Our target is a MarR family winged helix-turn-helix transcriptional regulator from Breoghania sp.: MTVEPTERPISFLLTDLARLARRHFAKGLADARLGLTLGEARTLAFVQRLSDTRQSVLAEYLGVEPMTLVGFLDRLEAAGLVERCPDPNDRRAKLIRLTDKAALAIHCFDPLIESIRKQAFAGFSDADIERTFALLQALQTNLATNTPEPAADGNKKTR

We start from this 84-residue minibinder: MSKKEKQLKAAAEMANSLKKYVKKKYGVELSPEDLASLGAIIRAGLAAIAASDDDDDDDDDKFDAFNKMLDAIYNYIKKILKNQ

This is the structural model for those sequences.
Amino acid sequence: MTVEPTERPISFLLTDLARLARRHFAKGLADARLGLTLGEARTLAFVQRLSDTRQSVLAEYLGVEPMTLVGFLDRLEAAGLVERCPDPNDRRAKLIRLTDKAALAIHCFDPLIESIRKQAFAGFSDADIERTFALLQALQTNLATNTPEPAADGNKKTR
Amino acid sequence: MSKKEKQLKAAAEMANSLKKYVKKKYGVELSPEDLASLGAIIRAGLAAIAASDDDDDDDDDKFDAFNKMLDAIYNYIKKILKNQ
């Protein structure tokens, strides 16, 4: 079926779009002078989206080192924006949750997120916007379904 | 647009976002007076965050100012919800 190699691999496009989106978000945070770092703001947004997720999973989604995430969570928890709770199904693990106060912090970002959306979709029809989201969600589902296990599974073999 | 105009626009947009959130979450429509009050709280908070921008480069001061703004917004919204 493939007649010609891809000139623009999809992974490069996705990485570049993510970089550009983060750059717009960082600029908006600086312009709004909200006092949050990009890392802290992204952490809040991902905790909201992932709901009751483990720290290790959250670090993977954010693309940050685990100790970097610990620093973000320590500050956010001290401010009453997140909490760490034992996982009822695995007492060795902790889940990360938003507090009610954190909903306010996230809504301070809503105008910024909407501004980025309007800029990204400038010139698109509503139908094209809707289809773009549907196609991107389908790509996310396909990649998430067969996500390779981290190397940590090798430790189970030693026991 | 001037920095002052950007801050005023940002405060108004945040207040409107909070209005939508409160209506969706709690079914409560914020009055124009409540929006003005939230806008004033946000403007004061943004000013306090900007004032913490001295040469000592302690980002904890900016975060503390932001957190105080969130506390003020949260306490104000709790007051509105209590009076429903």
């Amino acid at each position: 079926m493939t007649v010609e190699p891809t000139e623009r691999p999809i992974s490069f496009l996705l990485t570049d779009l993510a970089r550009l989106a983060r750059r717009h978000f960082a600029k908006g945070l600086a312009d709004a002078r909200l006092g949050l770092t990009l890392g802290e703001a992204r952490t809040l947004a991902f905790v909201q989206r992932l709901s009751d997720t483990r720290q290790s999973v959250l670090a993977e989604y954010l693309g940050v080192e685990p100790m970097t995430l610990v620093g973000f969570l320590d500050r956010l928890e001290a401010a009453g924006l997140v909490e760490r709770c034992p996982d009822p199904n695995d007492r060795r693990a902790k889940l990360i949750r938003l507090t009610d106060k954190a909903a306010l912090a996230i809504h301070c970002f809503d105008p910024l997120i909407e501004s980025i959306r309007k800029q990204a979709f400038a010139g698109f029809s509503d139908a094209d916007i809707e289809r773009t989201f549907a196609l991107l969600q389908a790509l996310q589902t396909n990649l998430a379904t067969n996500t390779p296990e981290p190397a940590a599974d090798g430790n189970k073999k030693t026991r | 647009m001037s920095k002052k105009e950007k801050q005023l626009k940002a405060a108004a947009e945040m207040a409107n976002s909070l209005k939508k959130y409160v209506k969706k979450k709690y079914g409560v429509e914020l009055s124009p007076e409540d929006l003005a009050s939230l806008g004033a709280i946000i403007r004061a908070g943004l000013a306090a965050i900007a004032a913490s921008d001295d040469d000592d480069d302690d980002d904890d001061d900016k975060f503390d100012a932001f957190n105080k703004m969130l506390d003020a917004i949260y306490n104000y919204i709790k007051k509105i919800l209590k009076n429903q």

The site combines a stretch around target residues L34 and L36, a helix carrying R75 and A79, and a helix running from D100 to L112. Its nonpolar side chains lie among charged ones, including R33 and K101. Every structure and outcome here is computed, by evaluating modelled interfaces, and none is measured. Each round mutates the best design so far, the parent sequence.

We begin with S17L and F66A. On the binder's first helix, S17 hydrogen-bonds to the target's D110 and H107 backbone. On its third, F66 rests against target L34 and L36. Predicted binding is reduced, and the model cannot place the binder reliably. Losing a hydroxyl or an aromatic ring could each be responsible.

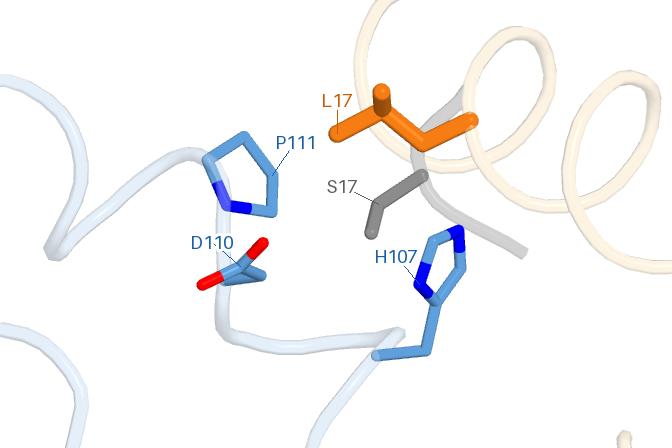
S17L near target H107, D110 and P111, with the old side chain gray, the new one orange and target residues blue. In every panel, a dashed line is a polar contact in that particular model; the text counts only contacts that most of the models share.

Round two brings L70Y and D71E on the third helix. L70 lies against target L81, K101 and A105, and D71 forms a salt bridge with K101. The modelled interaction is weaker than the parent's, again without a dependable pose. Tyrosine may crowd the leucine's space, or the longer acid may sit poorly.

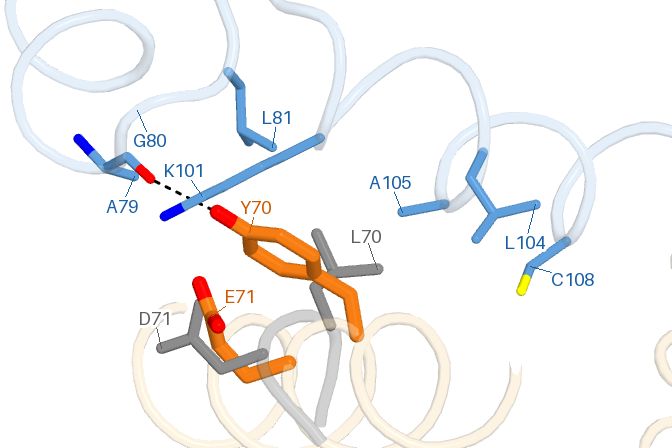
L70Y and D71E near target L81, K101, L104 and A105.

Next come L18I and N67A. Binder L18 touches target L104, while N67 contacts A79 and hydrogen-bonds to K101. This variant is a stronger predicted binder and becomes the parent. I18 meets A105 and H107, and A67 only grazes A79. Binder Y21 shifts from A103 to L104, F66 reaches F109, and S17 loses its hydrogen bonds. Better nonpolar packing may outweigh the lost polar contacts, though we cannot credit either mutation alone.

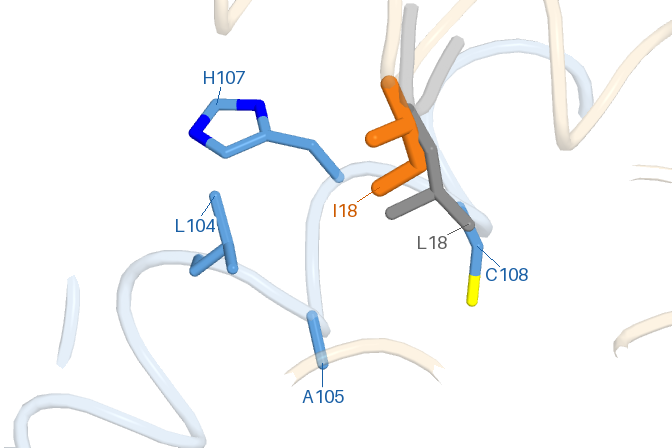
L18I near target L104, A105, H107 and C108.

Round four pairs I49G with A67Y. I49, on the second helix, leans on target L34, and A67 brushes A79. Computed binding goes down. Y67 presses on A79, but G49 has no lasting contact, and binder K62 and F63 lose G35 and L76 respectively. Glycine removes a nonpolar side chain and tends to destabilize helices, while the tyrosine may displace its neighbours.

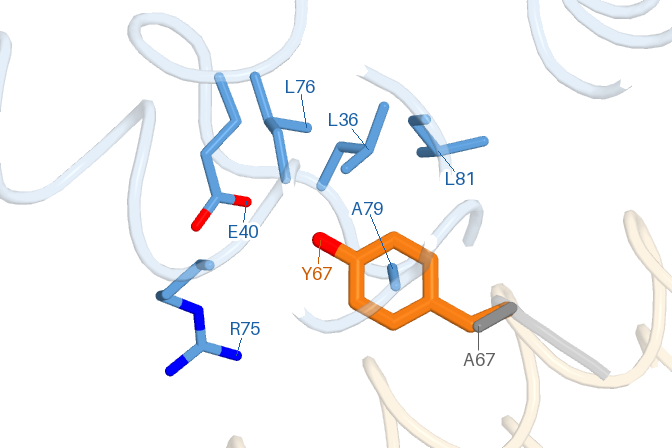
A67Y near target L36, R75, L76 and A79.

Now take M14Y and S17A, where binder M14 touches target C108 and S17 touches P111. The pair is a predicted loss for binding. A17 keeps P111, but Y14 trades C108 for L34 and P111, while I18 loses H107 and F66 loses F109. Perhaps the ring is too bulky to settle where methionine does.

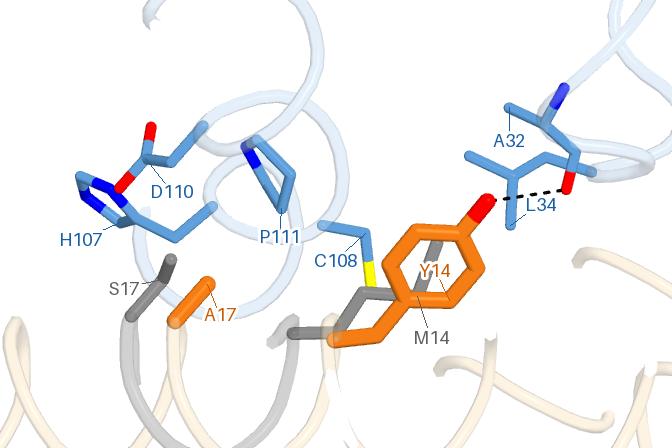
M14Y and S17A near target L34, C108 and P111.

In round six we have L46A and I73F. Binder L46 skims target L34, and I73 sits against A105. Expected affinity is much lower, and no trustworthy binding arrangement emerges. Phenylalanine may not fit against the target helix, or L46 may be needed to support the binder's own fold.

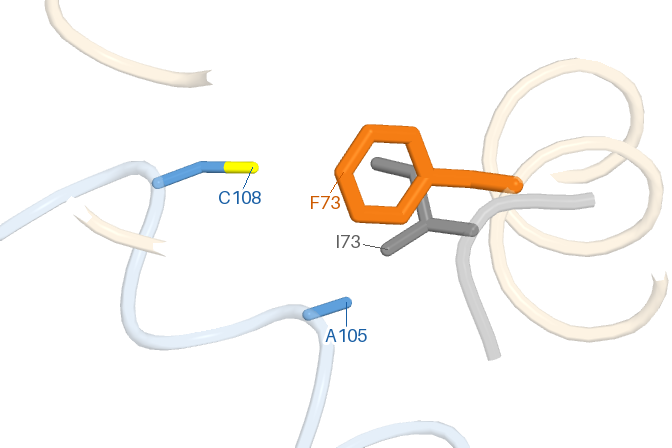
I73F near target A105 and C108.

Round seven changes the third helix with D60G and Y74Q. D60 is by now only in light contact with target R75, and Y74 lies across D100, K101 and L104. Predicted binding improves, and both mutations carry forward. G60 still grazes R75, and Q74 keeps only L104. Binder K25 gains a salt bridge to D100 and Y21 regains A103, although I18 leaves H107. Removing the tyrosine ring plausibly opens D100 to the lysine, but D60G may contribute too.

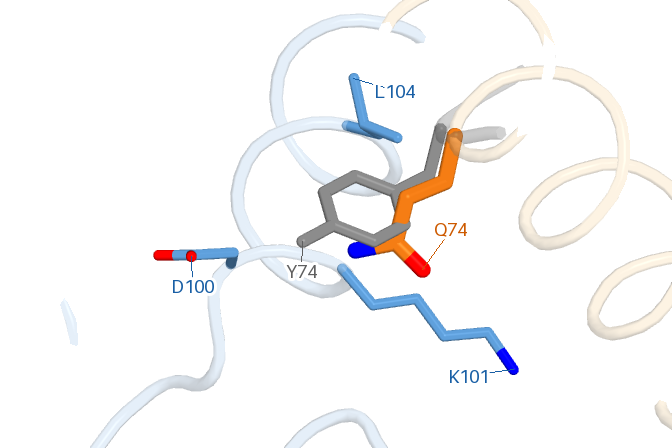
Y74Q near target D100, K101 and L104.

We return to the first helix for A10L and M14I. A10 has no persistent target contact, and M14 rests on target C108. The modelled interaction is stronger, so this is our new parent. L10 spans A32 and P111, and I14 touches both C108 and P111. Farther away, binder D53 forms a salt bridge with R33, and F63 exchanges G35 for E40 and L76. Together, the two aliphatic side chains seem to cover the nonpolar surface around the proline more fully.

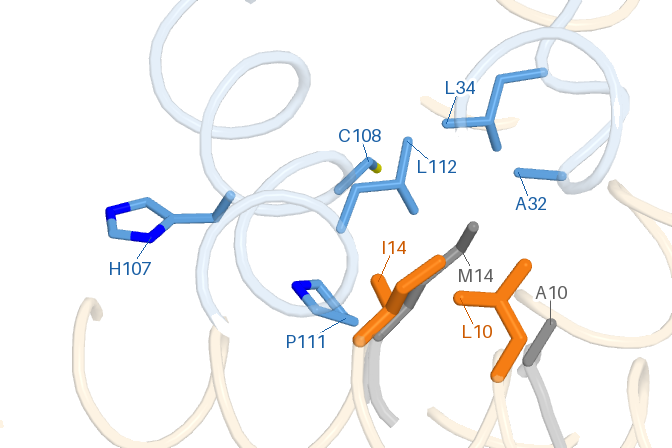
A10L and M14I near target A32, C108 and P111.

Round nine tries E13Q and K62A. Binder E13 lies on target P111, and K62 just reaches G35. The variant is predicted to bind about as well as the parent, which stays. Both contacts persist, suggesting that neither relies on charge.

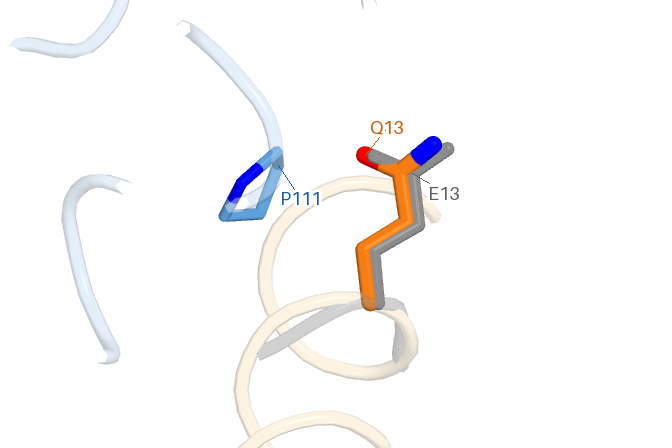
E13Q beside target P111.

Then come L46E and L70W. Binder L46 brushes target L34, and L70 nestles among L81, K101, L104 and A105. Computed binding falls sharply. E46 still brushes L34, while W70 gives up L81 and reaches C108. Binder Y21 loses A103, F66 loses A105, and the D53 bridge to R33 breaks. Tryptophan may wedge the helices apart, echoing the tyrosine tried here, though an acid beside L34 could also be costly.

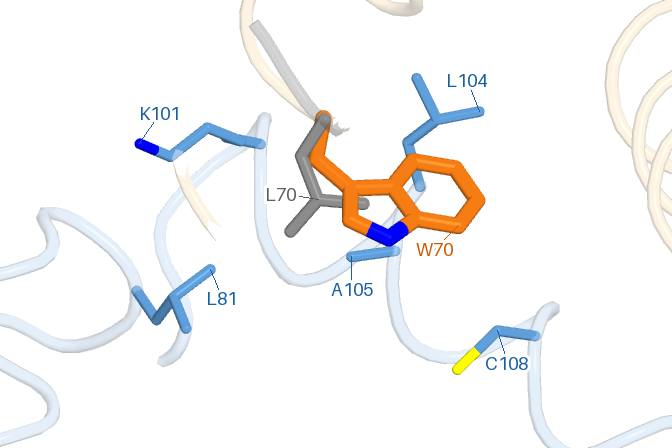
L70W among target L81, K101, L104, A105 and C108.

Round eleven combines I14L and M69F. Binder I14 contacts target C108 and P111, and M69 grazes C108. This is a large predicted loss. F69 still only grazes C108, but L14 lets go of P111, and binder S17 loses D110. Leucine branches farther from the backbone than isoleucine and may fit less well, though F69 could share the blame.

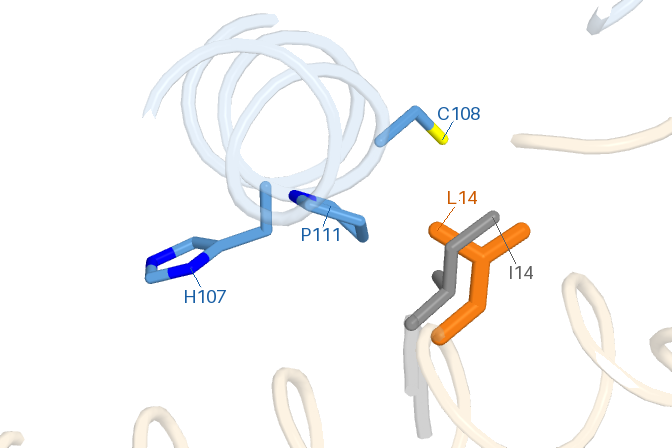
I14L near target H107, C108 and P111.

Next are F63Y and F66I. Binder F63 contacts target L36, E40, R75, L76 and A79, while F66 bridges L34 and L36 to A105 and C108. Expected affinity is lower. Y63 hydrogen-bonds to E40 but loses L76 and A79, and I66 shifts to G35, L36 and A79. Binder A50 and D54 engage R33 in place of D53, while I49 loses L34 and I77 loses L104. The new polar contacts apparently cannot make up for the lost packing.

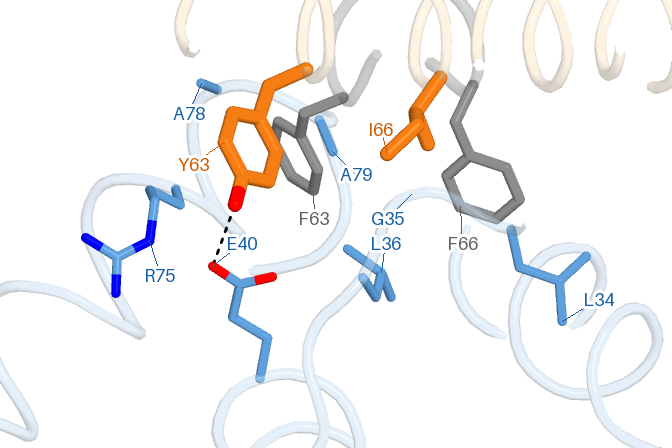
F63Y and F66I near target L34, L36, E40, R75 and A79.

Round thirteen pairs I14L with Q74N. Binder I14 rests on target C108 and P111, and Q74 on L104. Predicted binding is greatly reduced, and the pose becomes uncertain. Seeing L14 in another large loss casts suspicion on it, but the shorter asparagine might also fall short of L104.

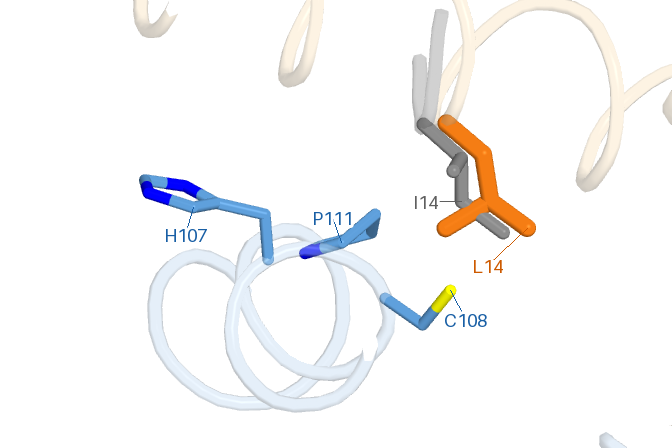
I14L, from the pairing with Q74N, near target H107, C108 and P111.

Now consider I14V with A67E. Binder I14 has the same partners, and A67 lightly touches target A79 and K101. The modelled interaction is far weaker than the parent's. Yet V14 keeps C108 and P111, and E67 contacts A79 and forms a salt bridge with K101. Binder F63 does lose L76, as it did with tyrosine at 67, so bulk there may disturb it. The contacts do not explain so large a drop.

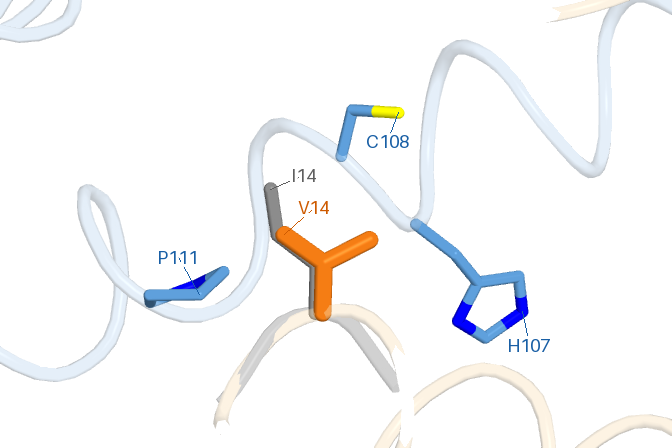
I14V near target H107, C108 and P111.

Round fifteen brings L10V and M69L. Binder L10 spans target A32 and P111, and M69 skims C108. The variant is a roughly equivalent predicted binder, and the parent stays. V10 keeps only A32, and L69 has no stable contact. Binder I14 loses P111, S17 moves from D110 to P111, and the D53 bridge to R33 disappears. So those lost contacts do not seem individually essential.

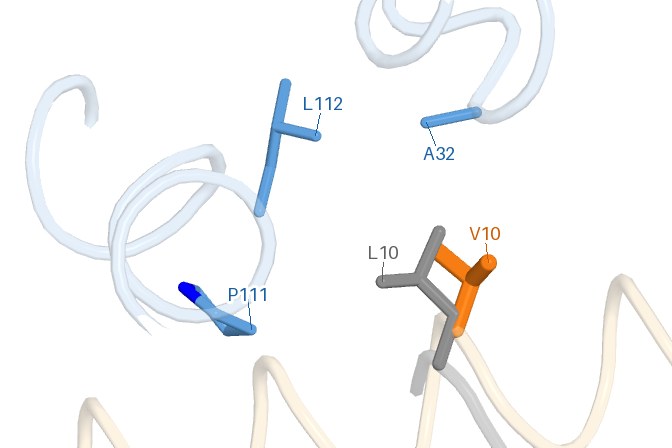
L10V near target A32, P111 and L112.

The best design overall is the one from round eight, carrying A10L, M14I, L18I, D60G, N67A and Y74Q. It is predicted to bind far better than the start, and its interface is modelled with confidence: MSKKEKQLKLAAEIANSIKKYVKKKYGVELSPEDLASLGAIIRAGLAAIAASDDDDDDDGDKFDAFAKMLDAIQNYIKKILKNQ

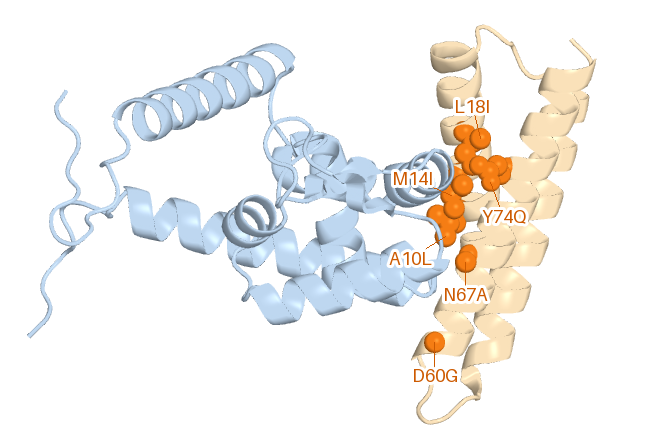
The final complex, with the target pale blue, the binder pale orange and side chains that differ from the start as orange spheres.

So what does this target want? The predictions favor close nonpolar packing, with the caution that every mutation came with a partner. On the binder's third helix, they favor phenylalanine at 63 against target L36, L76 and A79, phenylalanine at 66 between L34 and C108, leucine at 70 beside L81, and isoleucine at 73 against L104. Alanine suits 67, and glutamine suits 74.

On the first helix, they favor isoleucine at 14 against target C108 and P111, leucine or valine at 10 against A32, and Y21 along A103, L104 and H107. On the second, they favor keeping L46 and I49 near target L34. Salt bridges from binder K25, D53 and D71 to target D100, R33 and K101 complete the interface, while charge at 13 and 62 appears optional.

The predictions argue against aromatic rings at binder positions 14, 70 and 73, larger side chains at 67, and trading good packing for an extra hydrogen bond or salt bridge.